# Mutating a minibinder against a ferric uptake regulation protein

The starting design was a helical minibinder of 69 residues, sitting with its first two helices against the ferric uptake regulation protein of Dyadobacter koreensis. All structures and binding changes here were computed, not measured at the bench.

Target sequence: MILSDEIKNYCTSKNLRCTNNRLMLADYLQKLEGKAEADTLYMMFRKNGIKISPATIYQMLDWMVRQGFVTRIPGDNRRNVYCVQPGPMVS

Starting binder: SAEEFEALQRYAMRQAPNDPVAKRLLYDLDSVRTGRQLARVFARYDPRDLRRILRDFMPEYRAAQRAAQ

This is the structural model for those sequences.
Amino acid sequence: MILSDEIKNYCTSKNLRCTNNRLMLADYLQKLEGKAEADTLYMMFRKNGIKISPATIYQMLDWMVRQGFVTRIPGDNRRNVYCVQPGPMVS
Amino acid sequence: SAEEFEALQRYAMRQAPNDPVAKRLLYDLDSVRTGRQLARVFARYDPRDLRRILRDFMPEYRAAQRAAQ
Repeated sequence: MILSDEIKNYCTSKNLRCTNNRLMLADYLQKLEGKAEADTLYMMFRKNGIKISPATIYQMLDWMVRQGFVTRIPGDNRRNVYCVQPGPMVS
Repeated sequence: SAEEFEALQRYAMRQAPNDPVAKRLLYDLDSVRTGRQLARVFARYDPRDLRRILRDFMPEYRAAQRAAQ
């Protein structure tokens, strides 16, 4: 299942607003094979000409972690890697 | 400089999951537009916390600049 579709379906089922930036972040993460540091995702927004603050990137990733779409894994040099989790949501 | 400021914001973003001071700083920096505003933000922090963050940030930033050359 595509992560952005899972997030969109979850938000719809809960009557929650789901922003385009959150869905784009999910798509970028999936393009990176479901694993990325926050800074890599920030740079993908920059490369695509989308202005977004580092604080907003953190807020979106933290939301995805808290809802169970993504997990934080310790990476090299004390940097967290964000990994797509299969399955808090049944497709 | 604007370049250094953005690099600090990105540093705070990377540290925020594990460092509550960095998390607070990340959000506080999001509204800063001028050096005066930045000074006001920094004034609200324990100097030891701020010195630690900036001390750890500066070598990383300088190393990243050298690698980009």

On binder helix 1, Glu6 paired with target Arg46, Arg10 and Arg14 with target Asp39, and Met13 nestled against target Ala38, Asp39, Pro54 and Ile57. Binder Ala16 and Pro17 joined Lys23, Leu26 and Tyr27 of helix 2 around target Tyr58, while Glu60 reached from helix 4 to target Arg79. Each variant was made from, and compared with, the best design so far, called the template.

## 1. Met58→Arg

Here Met58→Arg raised predicted binding. Neither side chain at this helix 4 position kept a steady hold on the target, so the contacts do not explain the gain. The mutation was carried forward into the template.

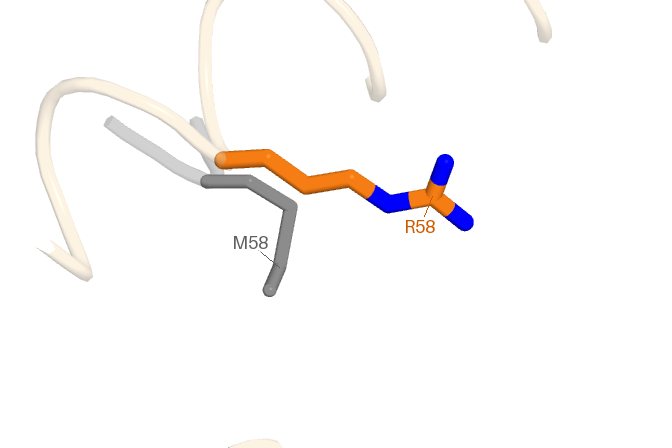
Met58→Arg, with the old side chain gray and the new one orange; target residues, blue in the close-ups, are too distant to appear here. Only one of the repeated predictions is pictured each time, with dashes for its possible hydrogen bonds; the description keeps to bonds found in a majority of the models.

## 2. Tyr27→Leu

In this binder, Tyr27→Leu did not appreciably alter modelled binding. The tyrosine on helix 2 had rested against target Ala55, Tyr58 and Gln59, whereas leucine reached only Gln59. That suggested the ring's broader coverage was dispensable, at least with another hydrophobic side chain in its place. The template kept Tyr27.

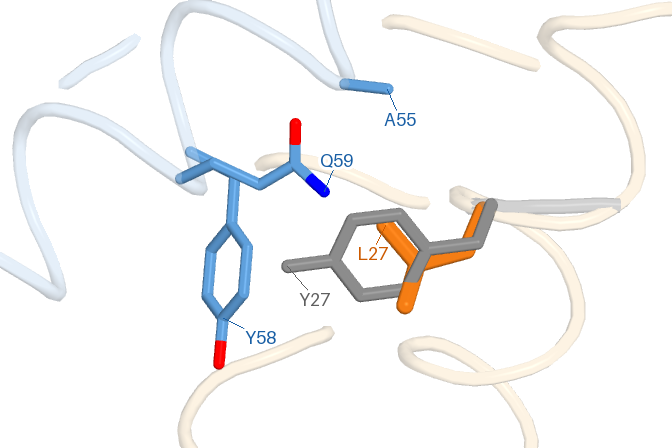
Tyr27→Leu beside target Ala55, Tyr58 and Gln59.

## 3. Glu6→Gln/Leu26→Ile

The binder with Glu6→Gln/Leu26→Ile was predicted to underperform the template by a wide margin, and it could not be placed reliably on the target. Glu6 had made a hydrogen bond to target Tyr42 and a salt bridge to Arg46, while binder Leu26 lay against target Pro54, Ala55 and Tyr58. Glutamine removes the charge and isoleucine moves a branch next to the backbone, so either could have hurt. Both were dropped.

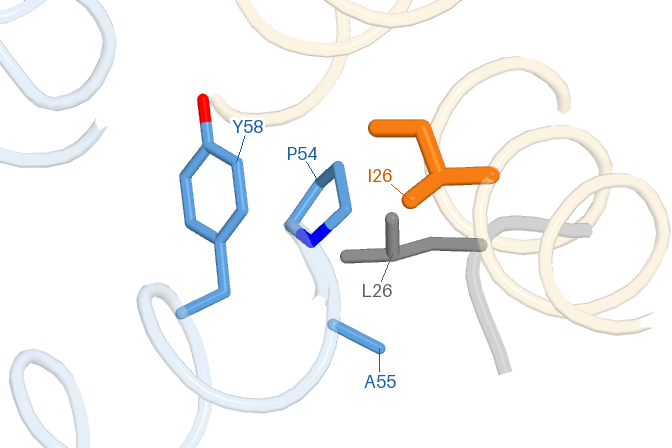
Leu26→Ile with target Pro54, Ala55 and Tyr58.

## 4. Ala16→Glu

With Ala16→Glu, computed binding went down sharply. Alanine's methyl group, near the end of helix 1, had sat against target Tyr58, and the variant had no dependable bound arrangement. A longer, charged side chain probably fitted poorly so close to the ring, where it would have to shed water. Ala16 stayed.

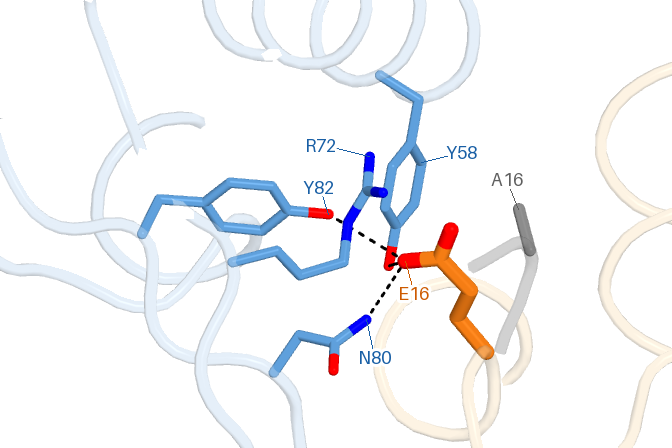
Ala16→Glu among target Tyr58, Arg72, Asn80 and Tyr82.

## 5. Met13→Gln/Gln15→Tyr

Predicted affinity following Met13→Gln/Gln15→Tyr turned out far lower, and the binder's placement became uncertain. Met13 had covered a largely nonpolar target patch including Ala38, Pro54 and Ile57, whereas binder Gln15 only grazed target Arg78. Putting a polar amide on that patch was a plausible cause, but the bulky new tyrosine could not be excluded. Neither mutation was kept.

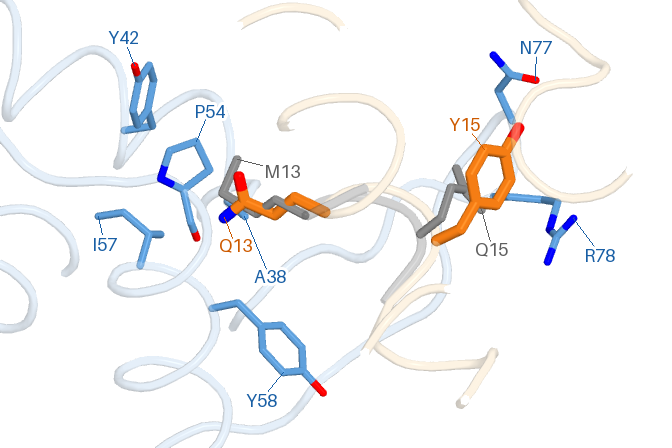
Met13→Gln/Gln15→Tyr laid onto the template's pose, with target residues including Ala38, Pro54, Ile57 and Arg78.

## 6. Arg14→Asn

Arg14→Asn, when placed in the template, left expected binding about where it was. Asparagine gave up the salt bridge from helix 1 to target Asp39 but still touched target Arg79, now without bringing a second positive charge close to it. The lost attraction and the relieved repulsion may have cancelled. The template was unchanged.

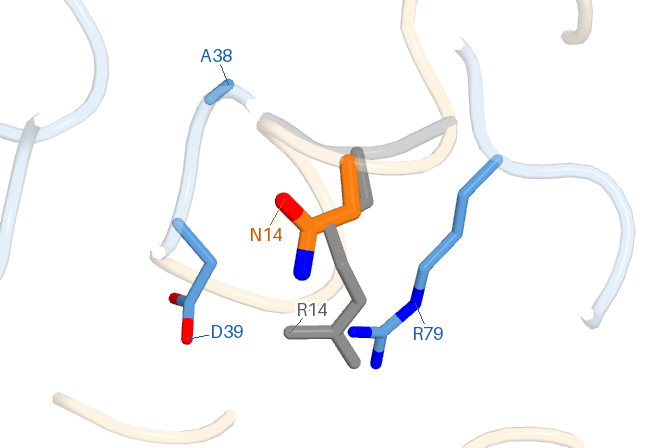
Arg14→Asn near target Ala38, Asp39 and Arg79.

## 7. Glu6→Asn/Ala16→Arg

Here Glu6→Asn/Ala16→Arg lowered predicted binding severely, leaving no trustworthy complex to inspect. Asparagine is shorter than glutamate and lacks the charge that had paired with target Arg46, while arginine needs much more room than the methyl beside target Tyr58. Both positions had figured in earlier losses, but their shares here could not be separated. The pair was discarded.

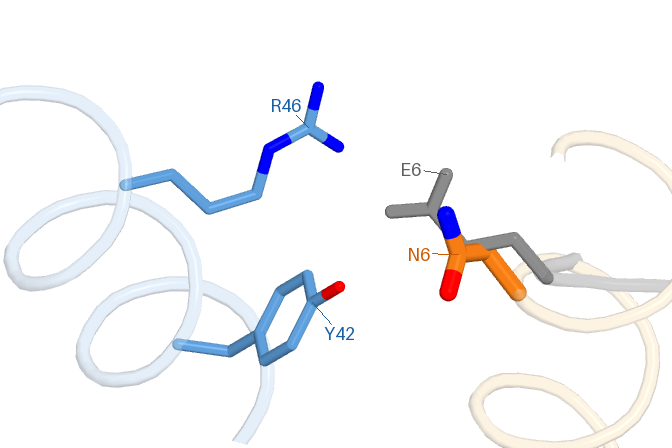
Glu6→Asn superimposed on the template's pose, beside target Tyr42 and Arg46.

## 8. Glu4→Ile

In this binder, Glu4→Ile boosted modelled binding. Position 4, early in helix 1, made no lasting target contact as either residue. Removing a negative charge or changing the binder's own packing might have helped, but the contacts offered no explanation. Ile4 joined Arg58 in the template.

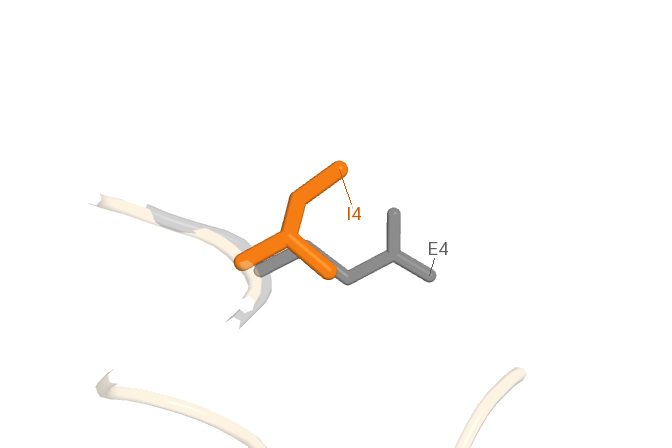
Glu4→Ile, with no target residue near enough to be drawn.

## 9. Lys23→Ile

The binder with Lys23→Ile roughly matched the template in predicted binding. Both side chains leaned from helix 2 onto target Tyr58, suggesting that this contact relied on hydrocarbon more than charge. Binder Asn18 gained a hydrogen bond to target Asn80, and binder Tyr27 a contact with target Ala55, without a net benefit. Lys23 was retained.

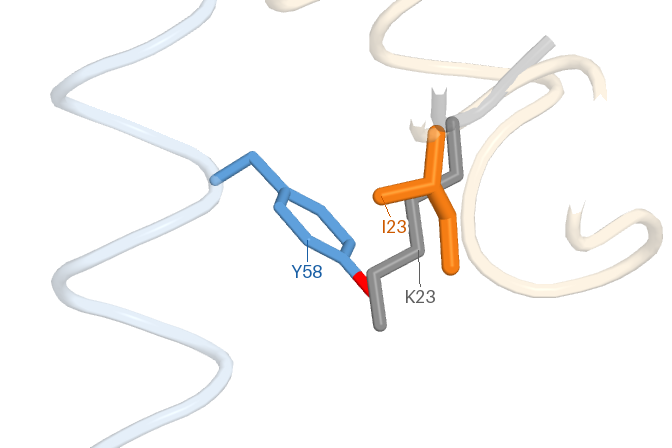
Lys23→Ile next to target Tyr58.

## 10. Arg10→Gly/Lys23→Ile

With Arg10→Gly/Lys23→Ile, computed binding fell steeply, and no convincing binding mode emerged. Arg10 had formed a salt bridge with target Asp39 and stretched along Tyr42 and Met43, albeit near the like charge of Arg46. Since Lys23→Ile alone had been tolerated in this same template, Arg10→Gly was the likely cause. Glycine removes the whole side chain and also tends to loosen a helix. The template stood.

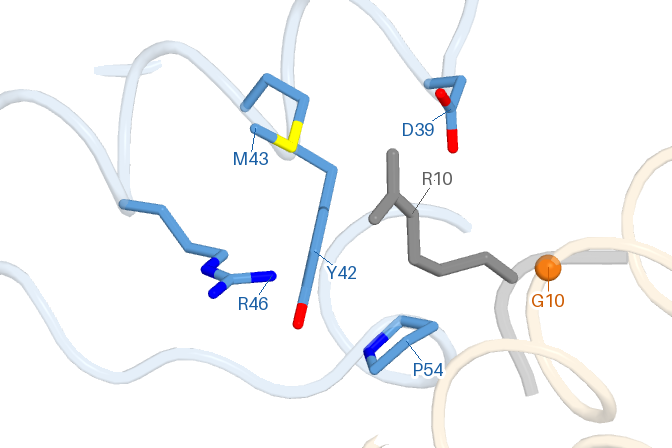
Arg10→Gly laid onto the template's pose, with target Asp39, Tyr42, Met43, Arg46 and Pro54.

## 11. Ala16→Val/Pro17→Phe

Expected affinity following Ala16→Val/Pro17→Phe turned out much lower. Val16 still met target Tyr58 and added a backbone hydrogen bond to target Asn80. Phe17 kept proline's contact with Asn80 but traded target Tyr58 and Arg72 for Pro74 and Arg78. Extra bulk at the end of helix 1 may have disturbed the fit despite the new contacts, though neither mutation was isolated. Both were left behind.

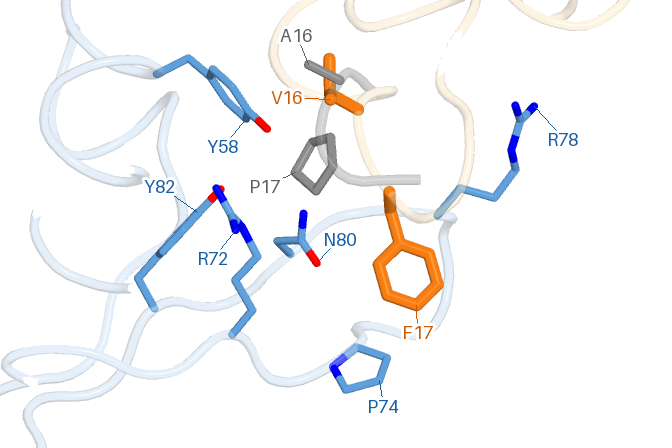
Ala16→Val/Pro17→Phe with target Tyr58, Arg72, Pro74, Arg78, Asn80 and Tyr82.

## 12. Leu26→Tyr

Leu26→Tyr, when placed in the template, shifted predicted binding very unfavorably. Leucine had fitted against target Pro54, Ala55 and Tyr58, and with tyrosine the binder's position was no longer well defined. A long, rigid ring tipped with a hydroxyl probably did not suit that space. The template kept Leu26.

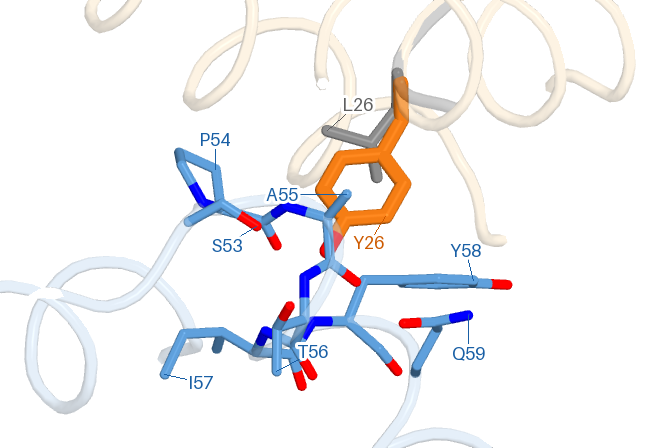
Leu26→Tyr overlaid on the template's pose, alongside the target stretch from Ser53 to Gln59.

## 13. Glu6→Asp/Glu60→Ser

Here Glu6→Asp/Glu60→Ser greatly lowered modelled binding. Asp6 preserved the hydrogen bond to target Tyr42 and the salt bridge to Arg46, and binder Tyr27 picked up target Ala55. Ser60, however, lost the salt bridge from helix 4 to target Arg79. That was the most visible explanation, although the shorter acid at position 6 could also have carried a cost. Neither mutation went forward.

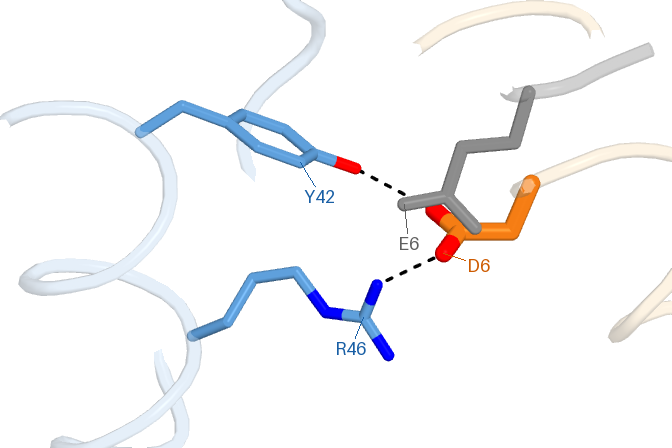
Glu6→Asp with target Tyr42 and Arg46.

## 14. Asp30→Trp

In this binder, Asp30→Trp reduced predicted binding drastically. Aspartate on helix 2 had hydrogen-bonded to target Ser53 and touched Ala55, where a loop runs into a helix. The variant could not be positioned with confidence. Tryptophan lacks aspartate's hydrogen-bond-accepting oxygens and was probably too large for the spot as well. Asp30 remained.

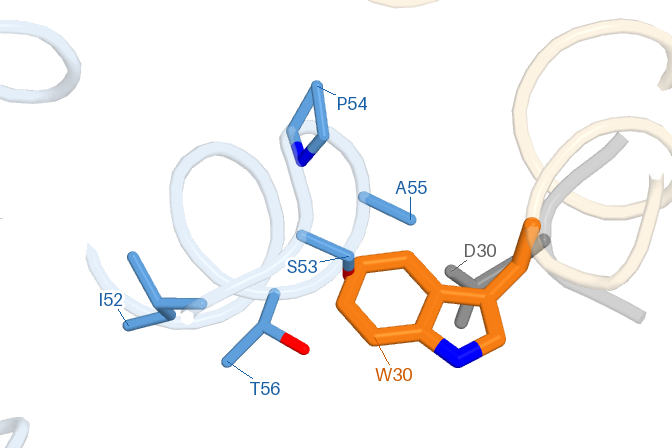
Asp30→Trp laid onto the template's pose, beside the target stretch from Ile52 to Thr56.

## 15. Arg14→Asn

The binder with Arg14→Asn, this time also carrying Ile4, again about matched the template in computed binding. Asn14 stayed against target Arg79 and replaced the salt bridge with a hydrogen bond to the backbone of target Asp39. Further hydrogen bonds linked binder Gln15 to the backbone of target Asn77, and binder Asn18 to target Asn80. These apparently offered no net advantage, and Arg14 stayed.

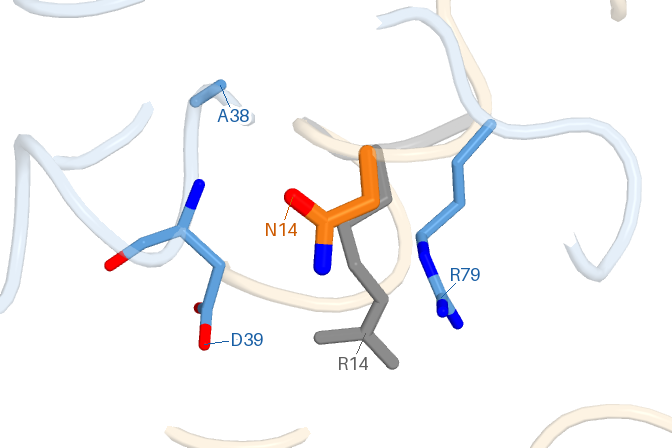
Arg14→Asn with target Ala38, Asp39 and Arg79.

## 16. Pro17→Gly/Pro59→Arg

With Pro17→Gly/Pro59→Arg, predicted binding went up. Gly17 only brushed target Tyr58, Arg72 and Asn80, which proline had pressed against, and Arg59 on helix 4 made no persistent target contact, just as before. Binder Asn18 gained a hydrogen bond to target Asn80, but that bond had also appeared in neutral variants. Glycine may have let the end of helix 1 relax, yet the gain could not be assigned to either mutation. Both entered the template.

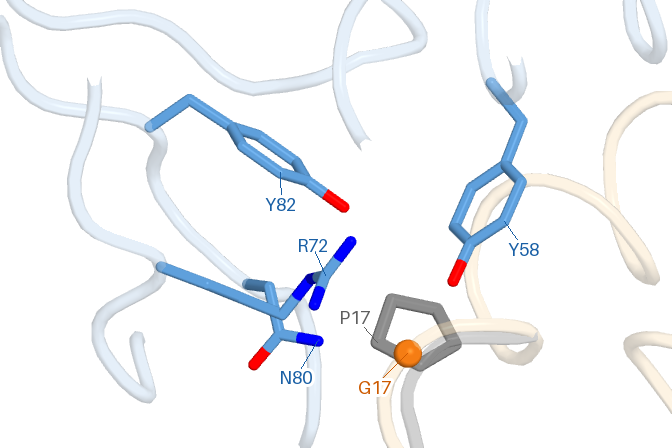
Pro17→Gly among target Tyr58, Arg72, Asn80 and Tyr82.

## 17. Arg14→Pro

Modelled affinity following Arg14→Pro turned out far lower, with no reliable bound geometry. Arginine had engaged target Asp39 and Arg79, but asparagine had twice given up the salt bridge at little apparent cost. The likelier problem was the backbone, since proline lacks an amide hydrogen and could have distorted helix 1 right beside Met13. The mutation was dropped.

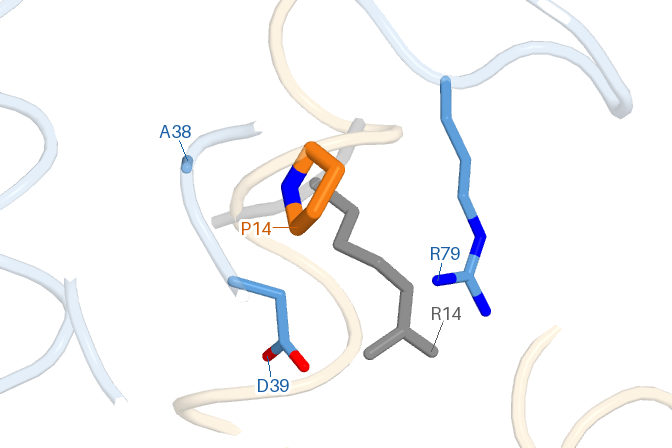
Arg14→Pro superimposed on the template's pose, near target Ala38, Asp39 and Arg79.

## 18. Gln9→Asp

Gln9→Asp, when placed in the template, shifted expected binding sharply downward. Glutamine had extended from helix 1 to lie against target Pro54, and the variant found no clear seat on the target. Aspartate is shorter, charged and less comfortable in a helix, any of which might have mattered beside that nonpolar ring. Gln9 was kept.

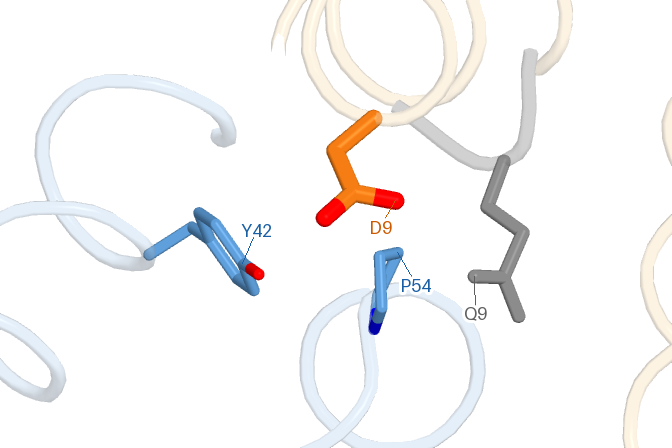
Gln9→Asp laid onto the template's pose, with target Tyr42 and Pro54.

## 19. Glu60→Leu

Here Glu60→Leu lowered predicted binding by a large margin. Leucine lost the salt bridge to target Arg79 and made no steady contact of its own. Binder Arg10 exchanged target Met43 for Pro54, and binder Lys23 gained a salt bridge to target Asp62, which did not compensate. Together with the earlier serine variant, this suggested that the acid at position 60 mattered. Glu60 stayed.

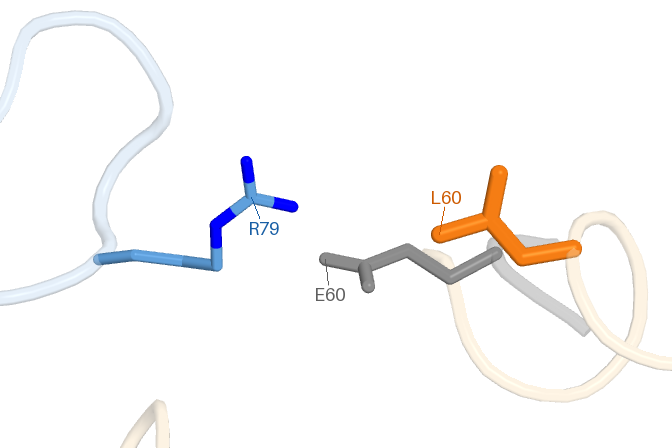
Glu60→Leu and target Arg79.

## The best design and what the target favors

The best design was variant 16, carrying Glu4→Ile/Pro17→Gly/Met58→Arg/Pro59→Arg. It was predicted to bind far better than the start, with a confidently modelled interface.

Final binder: SAEIFEALQRYAMRQAGNDPVAKRLLYDLDSVRTGRQLARVFARYDPRDLRRILRDFRREYRAAQRAAQ

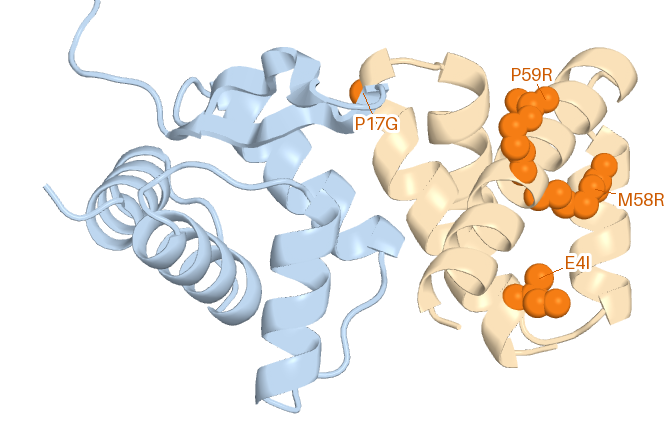
The whole final complex, with the target pale blue, the binder pale orange and side chains that differ from the start as orange spheres.

The predictions favored preserving the original core. That meant binder Met13 and Leu26 on the nonpolar surface around target Pro54, a small Ala16 against target Tyr58, and an uncharged Gln9 beside Pro54. Around it they favored complementary polar groups: binder Arg10 for target Asp39, Asp30 for target Ser53, and acids at positions 6 and 60 for target Arg46 and Arg79. The evidence for positions 6 and 13 came only from paired mutations and was less certain.

Binder positions 14, 23 and 27 had some latitude, accepting asparagine, isoleucine and leucine respectively. The predicted gains came with Ile4, Arg58 and the Gly17/Arg59 pair, all making little or no direct contact, so their mechanism remained unclear. The predictions argued against extra bulk at positions 16, 26 and 30, aspartate at 9, glycine at 10 or proline at 14 within helix 1, and removing the charges that paired binder Glu6, Arg10 and Glu60 with the target.